Reading a nanobody interface on an IS30-family transposase

How does a small antibody domain hold a surface that is largely greasy but edged with charge? The target is an IS30-family transposase from Rhizobiaceae, perhaps one domain of it; such enzymes move mobile DNA. The site combines helices, strands and a loop. Aromatic and aliphatic side chains lie close to histidine, asparagine, glutamate and arginine, so a binder must bury hydrophobic surface without leaving polar groups unpaired. The binder is a nanobody, a single domain that makes contact through three loops (CDR1, CDR2 and CDR3) and some of its framework. Structures and outcomes alike are computed by a model that judges predicted interfaces; nothing here is measured.

Target sequence: MIPLDYRISQRPDFIGDRSQFGHWEGDLLIARRELGDTNVTSLVERKSRYTVMIKNRSRHSRPIIDKIIDAFSPLPAFARQSFTFDRGTEFRGFRALEDGIGARSWFCDPNSPWQKGAVENTNKRIRRFMPGDTDLSNVAQQQLVDLAHHLNSLPRKCLGYKTPAEVFMAHLRECG
Starting nanobody sequence: EVQLVESGGGLVQAGGSLRLSCVASGISISGNILAWYRQPPGNERDWVATISRRGTEYADSVKGRFTVSRDNAKNTLYLQMNSLEPEDTATYYCWDIYNWIWGQGTLVTVSS

Predicted complex (target, then binder):
Amino acid sequence: MIPLDYRISQRPDFIGDRSQFGHWEGDLLIARRELGDTNVTSLVERKSRYTVMIKNRSRHSRPIIDKIIDAFSPLPAFARQSFTFDRGTEFRGFRALEDGIGARSWFCDPNSPWQKGAVENTNKRIRRFMPGDTDLSNVAQQQLVDLAHHLNSLPRKCLGYKTPAEVFMAHLRECG
Amino acid sequence: EVQLVESGGGLVQAGGSLRLSCVASGISISGNILAWYRQPPGNERDWVATISRRGTEYADSVKGRFTVSRDNAKNTLYLQMNSLEPEDTATYYCWDIYNWIWGQGTLVTVSS
């Protein structure tokens, strides 16, 4: 059960309105059960729509969280302030994010995908390239990097036709 | 395999110069947004400079002293550091944000 103080109702309003940089949404892309436990963490920075994708060989929470820590630990703290997840058991290791990189976790209400709208939108884009019947065990991490690169280099109307990469880097420069 | 490898760091006296290199392999740097960051001892990584198709940008603390450039034929990003000060002492990293990859870092020590 997710503690009350980690539930999205307790998240400060400034994170919810996407006005501040460094707040991420996370979700898992899971293959059909017969294709095994391989899955992909998709992470989207809320202000810039910047996307990071990480391959996992297991649905166990601690290895999944550890890979997020490894991917984000090189960033300055202002760029990795919080992560918002659904209440999946795969994110039950969330305290390790705070211990490892100081990032606060927030958990959506059940059956409330609009509370993670940026990552849900990005997952739809990802699924065009990796439909639900994709055997994720056959997808190398570099292929996920290449797909994220493609998505991060597309101009977005919601960003005034700038790319997620351009907006993300601009914020890194302003706060550093 | 994609990697970035920094080199050119070392010990230099205040007022001196160094040129750092970041060699990319497995990707082309042409057209990418690339950055230099530095991590002073005991501190977080700080932004130093960015190069993109739109040009170059610099942190205020290094403007006029540092120049970022790239050589697409050699697939290499450079940081020319002039008029070095002890406050420039740090491990310097290059970063390709599209590929989400950092180099291993190269240490610059500026002595008074």

Residues are numbered sequentially along each chain. In the starting model, the binder's Trp100, in CDR3, packs against target residues Trp24, Tyr50, Val52, Phe72, Leu75 and Phe168, and its side chain hydrogen-bonds to the backbone of Ala71. Nearby, binder Trp95 covers Leu75, Phe168, Met169 and Leu172. At the charged edge, binder Arg54 and Glu57 form salt bridges with target Glu166 and Arg173. Each variant below is compared with the running best, which at first is this starting design.

Consider N99R. Asn99 sits in CDR3 and packs on the target's Val145. The change swaps a short, neutral side chain for a long, positively charged one. What happens to the complex?

Prediction: the variant is strongly destabilized, and the starting design remains the running best. The model finds no placement of Arg99 it can trust, so there are no new contacts to interpret. A long charged group may be hard to accommodate in this particular loop, but that is only an inference.

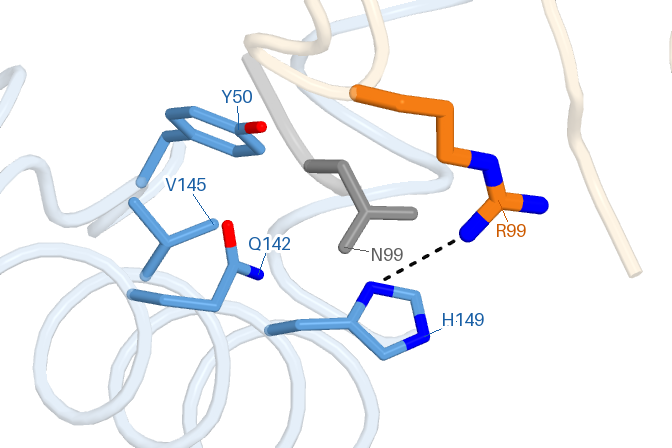
In this close-up of N99R, the old side chain is gray, the new one orange, and target residues Tyr50, Gln142, Val145 and His149 are blue. These views use one predicted model apiece and draw its polar contacts as dashes; the discussion ignores those that don't recur across predictions.

Next comes I97W, also in CDR3. The backbone of Ile97 hydrogen-bonds to target Tyr50, while its side chain packs on Met169. Does a much larger aromatic group serve better here?

Prediction: a large loss. The running best stays as it was. No reliable pose emerges for Trp97, and the likely reason is size: the indole may be too bulky for a place that isoleucine fills.

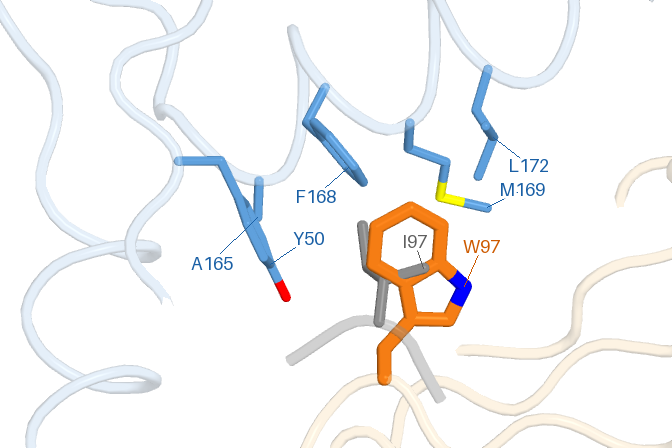
Close-up of I97W with target residues Tyr50, Ala165, Phe168, Met169 and Leu172.

In W95P, the change removes the CDR3 tryptophan that packs on target Leu75, Phe168, Met169 and Leu172, and puts a compact, rigid proline in its place. How does the complex respond?

Prediction: W95P is expected to destabilize the complex severely, so it is not carried forward. The binding pose is no longer dependable. Losing a broad aromatic surface opposite hydrophobic residues is a probable cause, and proline's restraint on the loop may add to it.

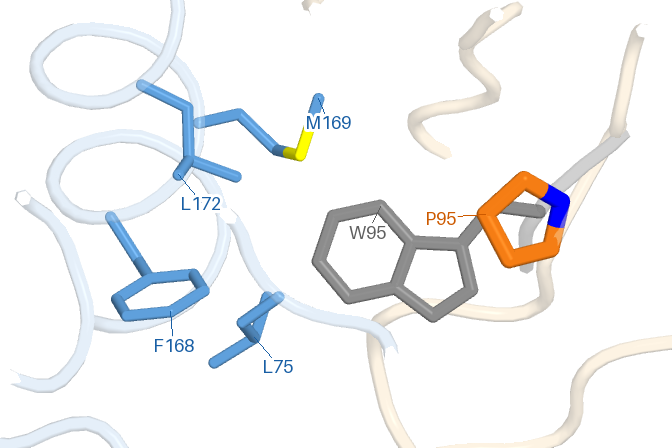
Close-up of W95P with target residues Leu75, Phe168, Met169 and Leu172.

Ile33, in CDR1, packs on target Ala165 and Glu166. The variant I33V keeps a branched aliphatic side chain but makes it slightly smaller. Is the difference felt?

Prediction: essentially neutral, with no clear gain or loss, and the running best is kept. Val33 now packs on Met169 instead, and binder Thr50 also gains contact with Met169. The similar outcome plausibly reflects the similar hydrophobic character of the two side chains.

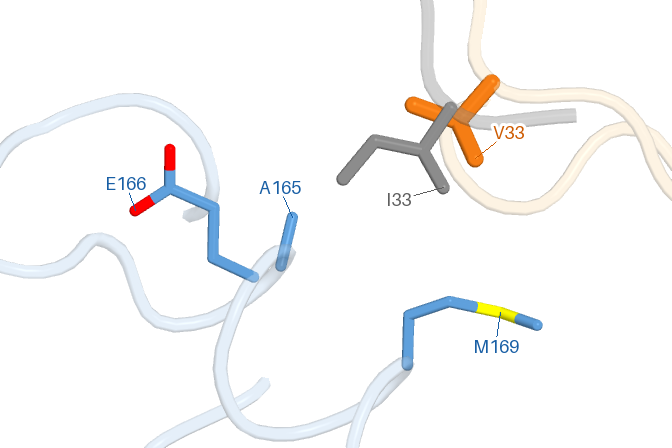
Close-up of I33V with target residues Ala165, Glu166 and Met169.

I97T returns to the position whose backbone bonds to Tyr50 and whose side chain packs on Met169. Threonine is close to isoleucine in bulk near the backbone, but it is shorter and carries a hydroxyl. Would that be tolerated?

Prediction: a plain loss, leaving the running best in place. The model cannot place Thr97 with confidence. A likely explanation is that a polar hydroxyl is a poor match for a spot facing Met169.

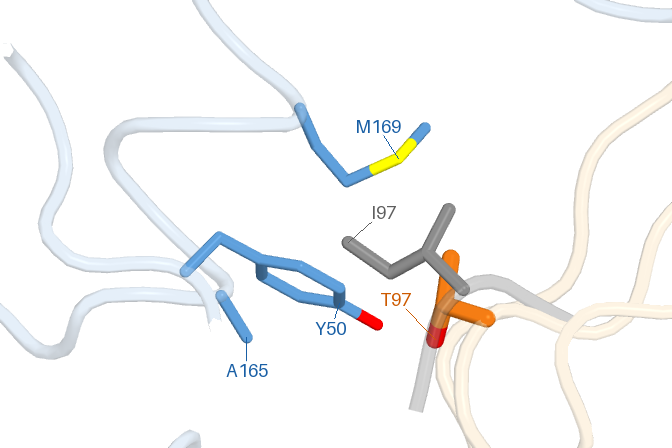
Close-up of I97T with target residues Tyr50, Ala165 and Met169.

Ala35 lies at the end of CDR1 and makes only slight contact with target Met169. The change A35Y adds a large aromatic ring. Does the extra surface help?

Prediction: the complex is heavily destabilized, and A35Y is set aside. Its interface can't be modelled reliably. Alanine's small size may matter here, with tyrosine demanding room that the packed surroundings do not offer.

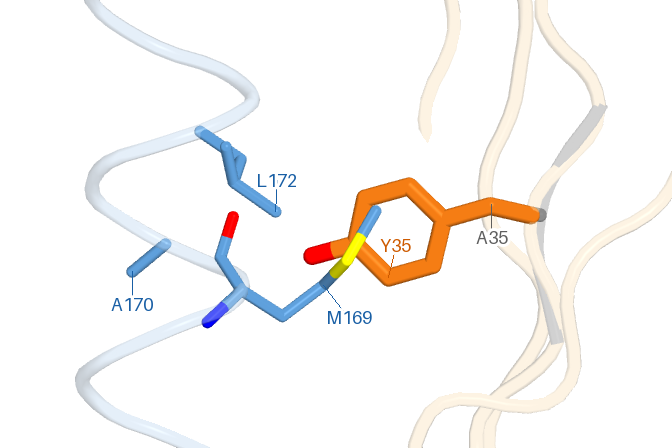
Close-up of A35Y, with the variant laid onto the earlier design's pose, and target residues Met169, Ala170 and Leu172.

Now take E57Q. Glu57, in CDR2, forms a salt bridge with the target's Arg173. Glutamine has nearly the same shape but no charge. What is the effect of giving up the ion pair?

Prediction: the change is predicted to stabilize the complex, and E57Q becomes the running best. Gln57 hydrogen-bonds to Arg173 and packs on it. Perhaps the neutral amide pays less to shed its water while still partnering the arginine, though the contacts alone don't prove this.

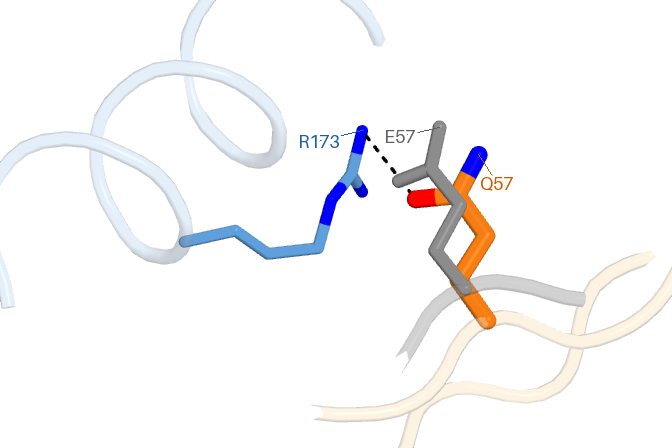
Close-up of E57Q with target residue Arg173.

Two changes arrive together in the next variant, I27A and Y98R. Ile27, in CDR1, only grazes target Gln142. Tyr98, in CDR3, packs on His149. What follows from trimming the first and charging the second?

Prediction: a loss of plain size, so the running best with Gln57 is retained. Ala27 has no steady partner on the target, Arg98 still packs on His149, and neighboring Asn99 loses its contact with Val145. Because the changes were made together, the loss can't be assigned to either one.

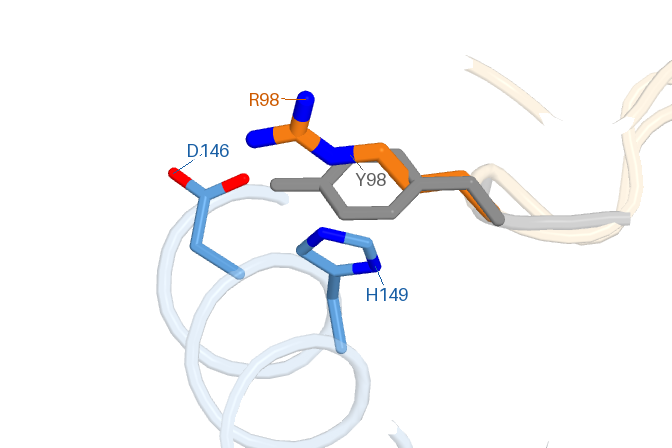
Close-up of Y98R with target residues Asp146 and His149.

I97V makes a gentler change at position 97. In the running best, Ile97 bonds through its backbone to Tyr50 and packs on Tyr50 and Met169. Does a slightly smaller aliphatic side chain suit the site?

Prediction: yes, this variant is computed to be more stable and becomes the running best. Val97 keeps all those contacts. Elsewhere on the binder, Tyr37 gains packing on Met169, Trp95 on Phe168, and Tyr98 on Asn152. The smaller side chain may let its neighbors settle closer while staying hydrophobic.

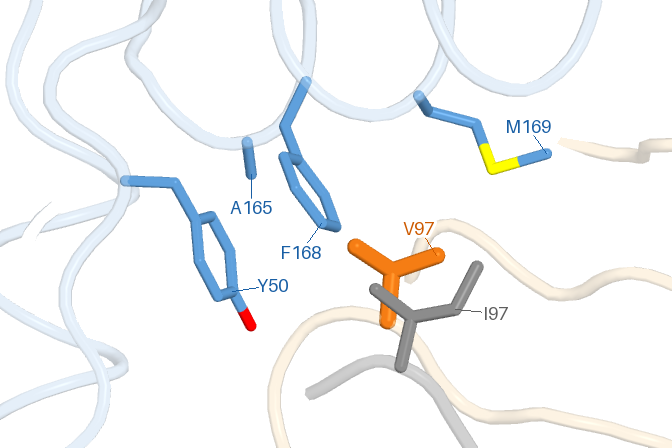
Close-up of I97V with target residues Tyr50, Ala165, Phe168 and Met169.

With Val97 in place, Tyr98 packs on target His149, Asn152, Ser153 and Ala165. The variant Y98N trades that aromatic ring for a small polar amide. Which serves better?

Prediction: a gain, and Y98N is carried forward as the running best. Asn98 packs on His149 and hydrogen-bonds to Ser153. Binder Asn32 now hydrogen-bonds to His149, Asn99 packs on it, and Trp47 reaches Met169. A compact polar group probably suits this polar patch.

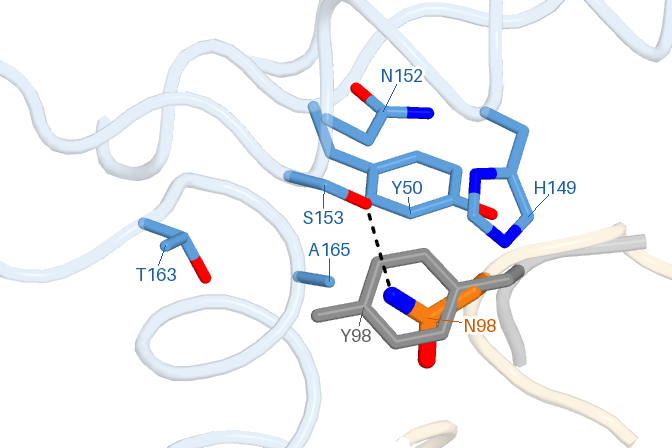
Close-up of Y98N with target residues Tyr50, His149, Asn152, Ser153, Thr163 and Ala165.

The next variant pairs two CDR1 changes, I27V and I33P. Ile27 makes slight contact with Gln142, while Ile33 packs on Ala165, Glu166 and Met169. Can the loop accept both?

Prediction: the pair is strongly destabilizing, and the running best does not move. Neither new residue has a trustworthy placement. Proline restricts the backbone and is a reasonable suspect, but the variant does not separate its effect from that of Val27.

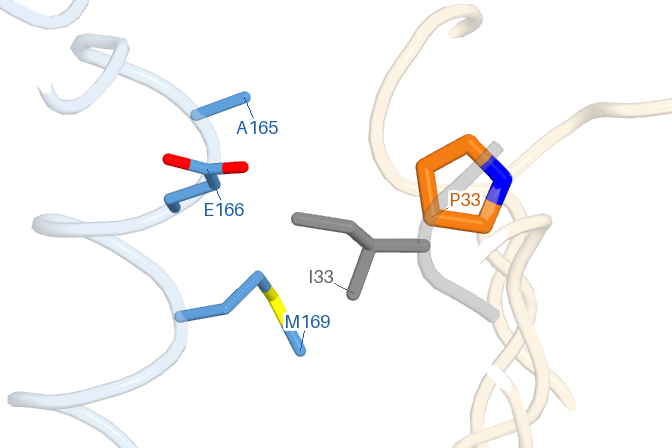
Close-up of I33P with target residues Ala165, Glu166 and Met169.

N99R comes up again, now on a running best that carries Gln57, Val97 and Asn98. Here Asn99 packs on His149. Does the earlier result still hold?

Prediction: this time the same change is predicted to stabilize the complex, and it joins the running best. Arg99 packs on both Val145 and His149, and the backbone of Asn98 hydrogen-bonds to Asn152. The smaller neighbor at 98 may leave room for the long arginine, although positions 57 and 97 also differ from the first test.

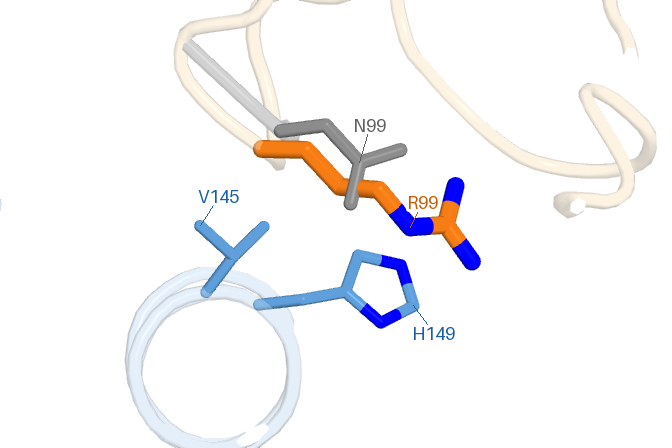
Close-up of N99R with target residues Val145 and His149.

Asn32, in CDR1, hydrogen-bonds to the target's His149. N32D keeps the size nearly constant and adds a negative charge. Is that an advantage?

Prediction: little or no difference, so Asn32 stays in the running best. Asp32 keeps the bond to His149, and binder Arg99 gains a salt bridge with target Asp146. In exchange, Ala35 loses Met169, Asn98 loses His149, and Trp100 loses Trp24. These shifts may roughly cancel.

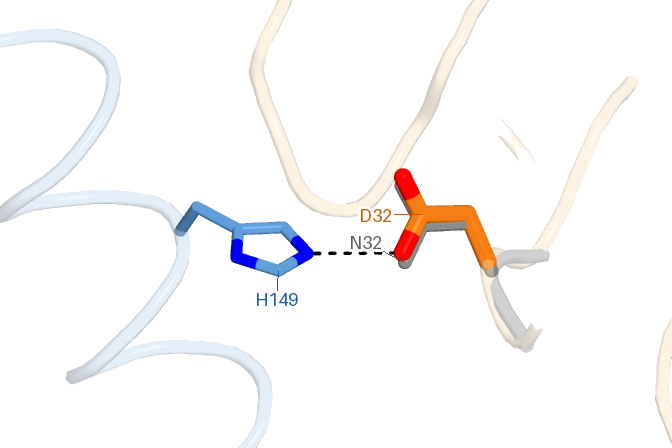
Close-up of N32D with target residue His149.

Another double variant combines N32Q with T50V. Asn32 holds its hydrogen bond to His149; Thr50, in CDR2, lightly touches Met169 and Arg173. One change lengthens an amide, and the other replaces a hydroxyl with a methyl group. What is the combined result?

Prediction: a gain, making this pair the running best. Gln32 keeps the hydrogen bond and also packs on His149, while Val50 packs on Met169 and Arg173. Some contacts disappear: Trp47 with Met169, the Asn98 backbone with Asn152, and Arg99 with Val145. Added packing at both sites could explain the benefit, but their shares are unknown.

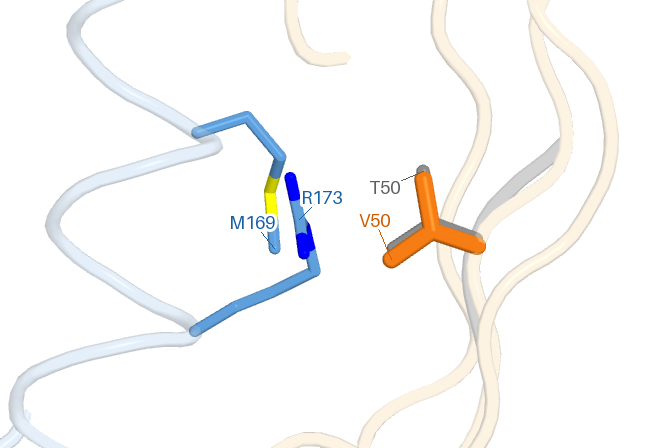
Close-up of T50V with target residues Met169 and Arg173.

Ile101, near the end of CDR3, has only marginal contact with target Val145. I101G deletes its side chain altogether. How much can such a residue matter?

Prediction: a large loss, and the running best is unchanged. Gly101 touches nothing steadily. Val97 gains Ala165 and Trp100 gains packing on Ala71, but Val2 loses Gln142, Gln32 loses its packing on His149, and Trp95 loses Leu75. Glycine's flexibility may loosen the loop, an effect that direct contacts would not show.

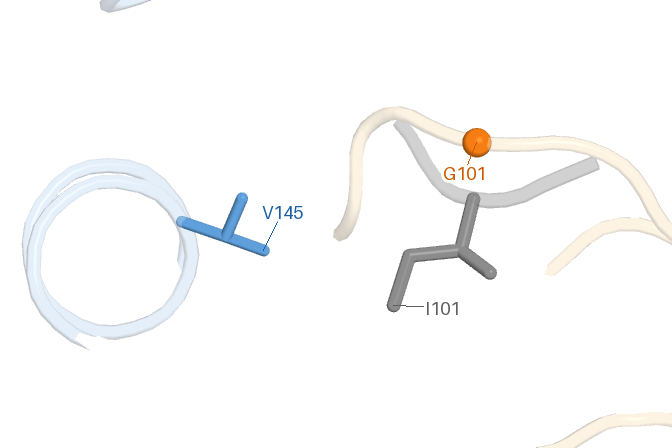
Close-up of I101G with target residue Val145.

Finally, W100I alters the CDR3 tryptophan that packs on Trp24, Tyr50, Val52, Phe72, Leu75 and Phe168. Its backbone bonds to Tyr50, and its side chain bonds to the backbone of Ala71. Can an aliphatic residue take over?

Prediction: W100I is expected to destabilize the complex greatly, and it is rejected. Ile100 packs only on Val52, and both hydrogen bonds are gone. Small compensations appear elsewhere, such as Gln57 bonding to Arg173. Isoleucine probably lacks the aromatic surface, and it has no side-chain group to bond with Ala71.

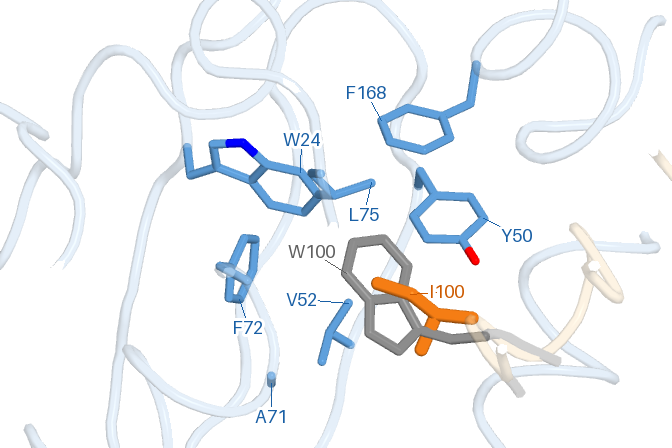
Close-up of W100I with target residues Trp24, Tyr50, Val52, Ala71, Phe72, Leu75 and Phe168.

The overall best is therefore the variant that added N32Q and T50V, on top of E57Q, I97V, Y98N and N99R. It is predicted to be far more stable in complex than the starting design, and its modelled interface is confident.

Final nanobody sequence: EVQLVESGGGLVQAGGSLRLSCVASGISISGQILAWYRQPPGNERDWVAVISRRGTQYADSVKGRFTVSRDNAKNTLYLQMNSLEPEDTATYYCWDVNRWIWGQGTLVTVSS

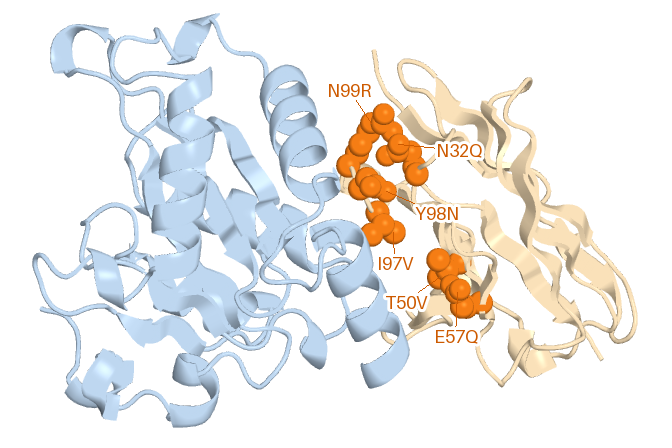
The whole final complex, with the target pale blue, the binder pale orange, and the side chains that differ from the start shown as orange spheres.

What, then, does this target want from a binder? The predictions favor a hydrophobic, aromatic core in CDR3. Trp100 should stay, since it meets the greasy pocket and bonds to Ala71, and Trp95 should keep covering Leu75, Phe168 and Leu172. Position 97 favors a modest aliphatic side chain, valine above isoleucine; tryptophan and threonine both fare worse.

Toward His149 and Ser153, the predictions favor smaller or polar groups: asparagine at 98, and a neutral amide at 32, where aspartate brings no clear change. Glutamine at 32 and valine at 50 are supported only as a pair. Arginine at 99 is favored only in the later background, so a change rejected once may deserve another test after its neighbors change.

At the charged edge, glutamine at 57 is preferred to glutamate opposite Arg173, while Arg54 keeps its salt bridge with Glu166 in the final model. In CDR1, isoleucine or valine at 33 looks equally acceptable, whereas proline there is suspect but was never tested alone. The predictions also advise against a bulky ring at 35 and against glycine at 101, a reminder that a residue with little direct contact can still matter to the interface.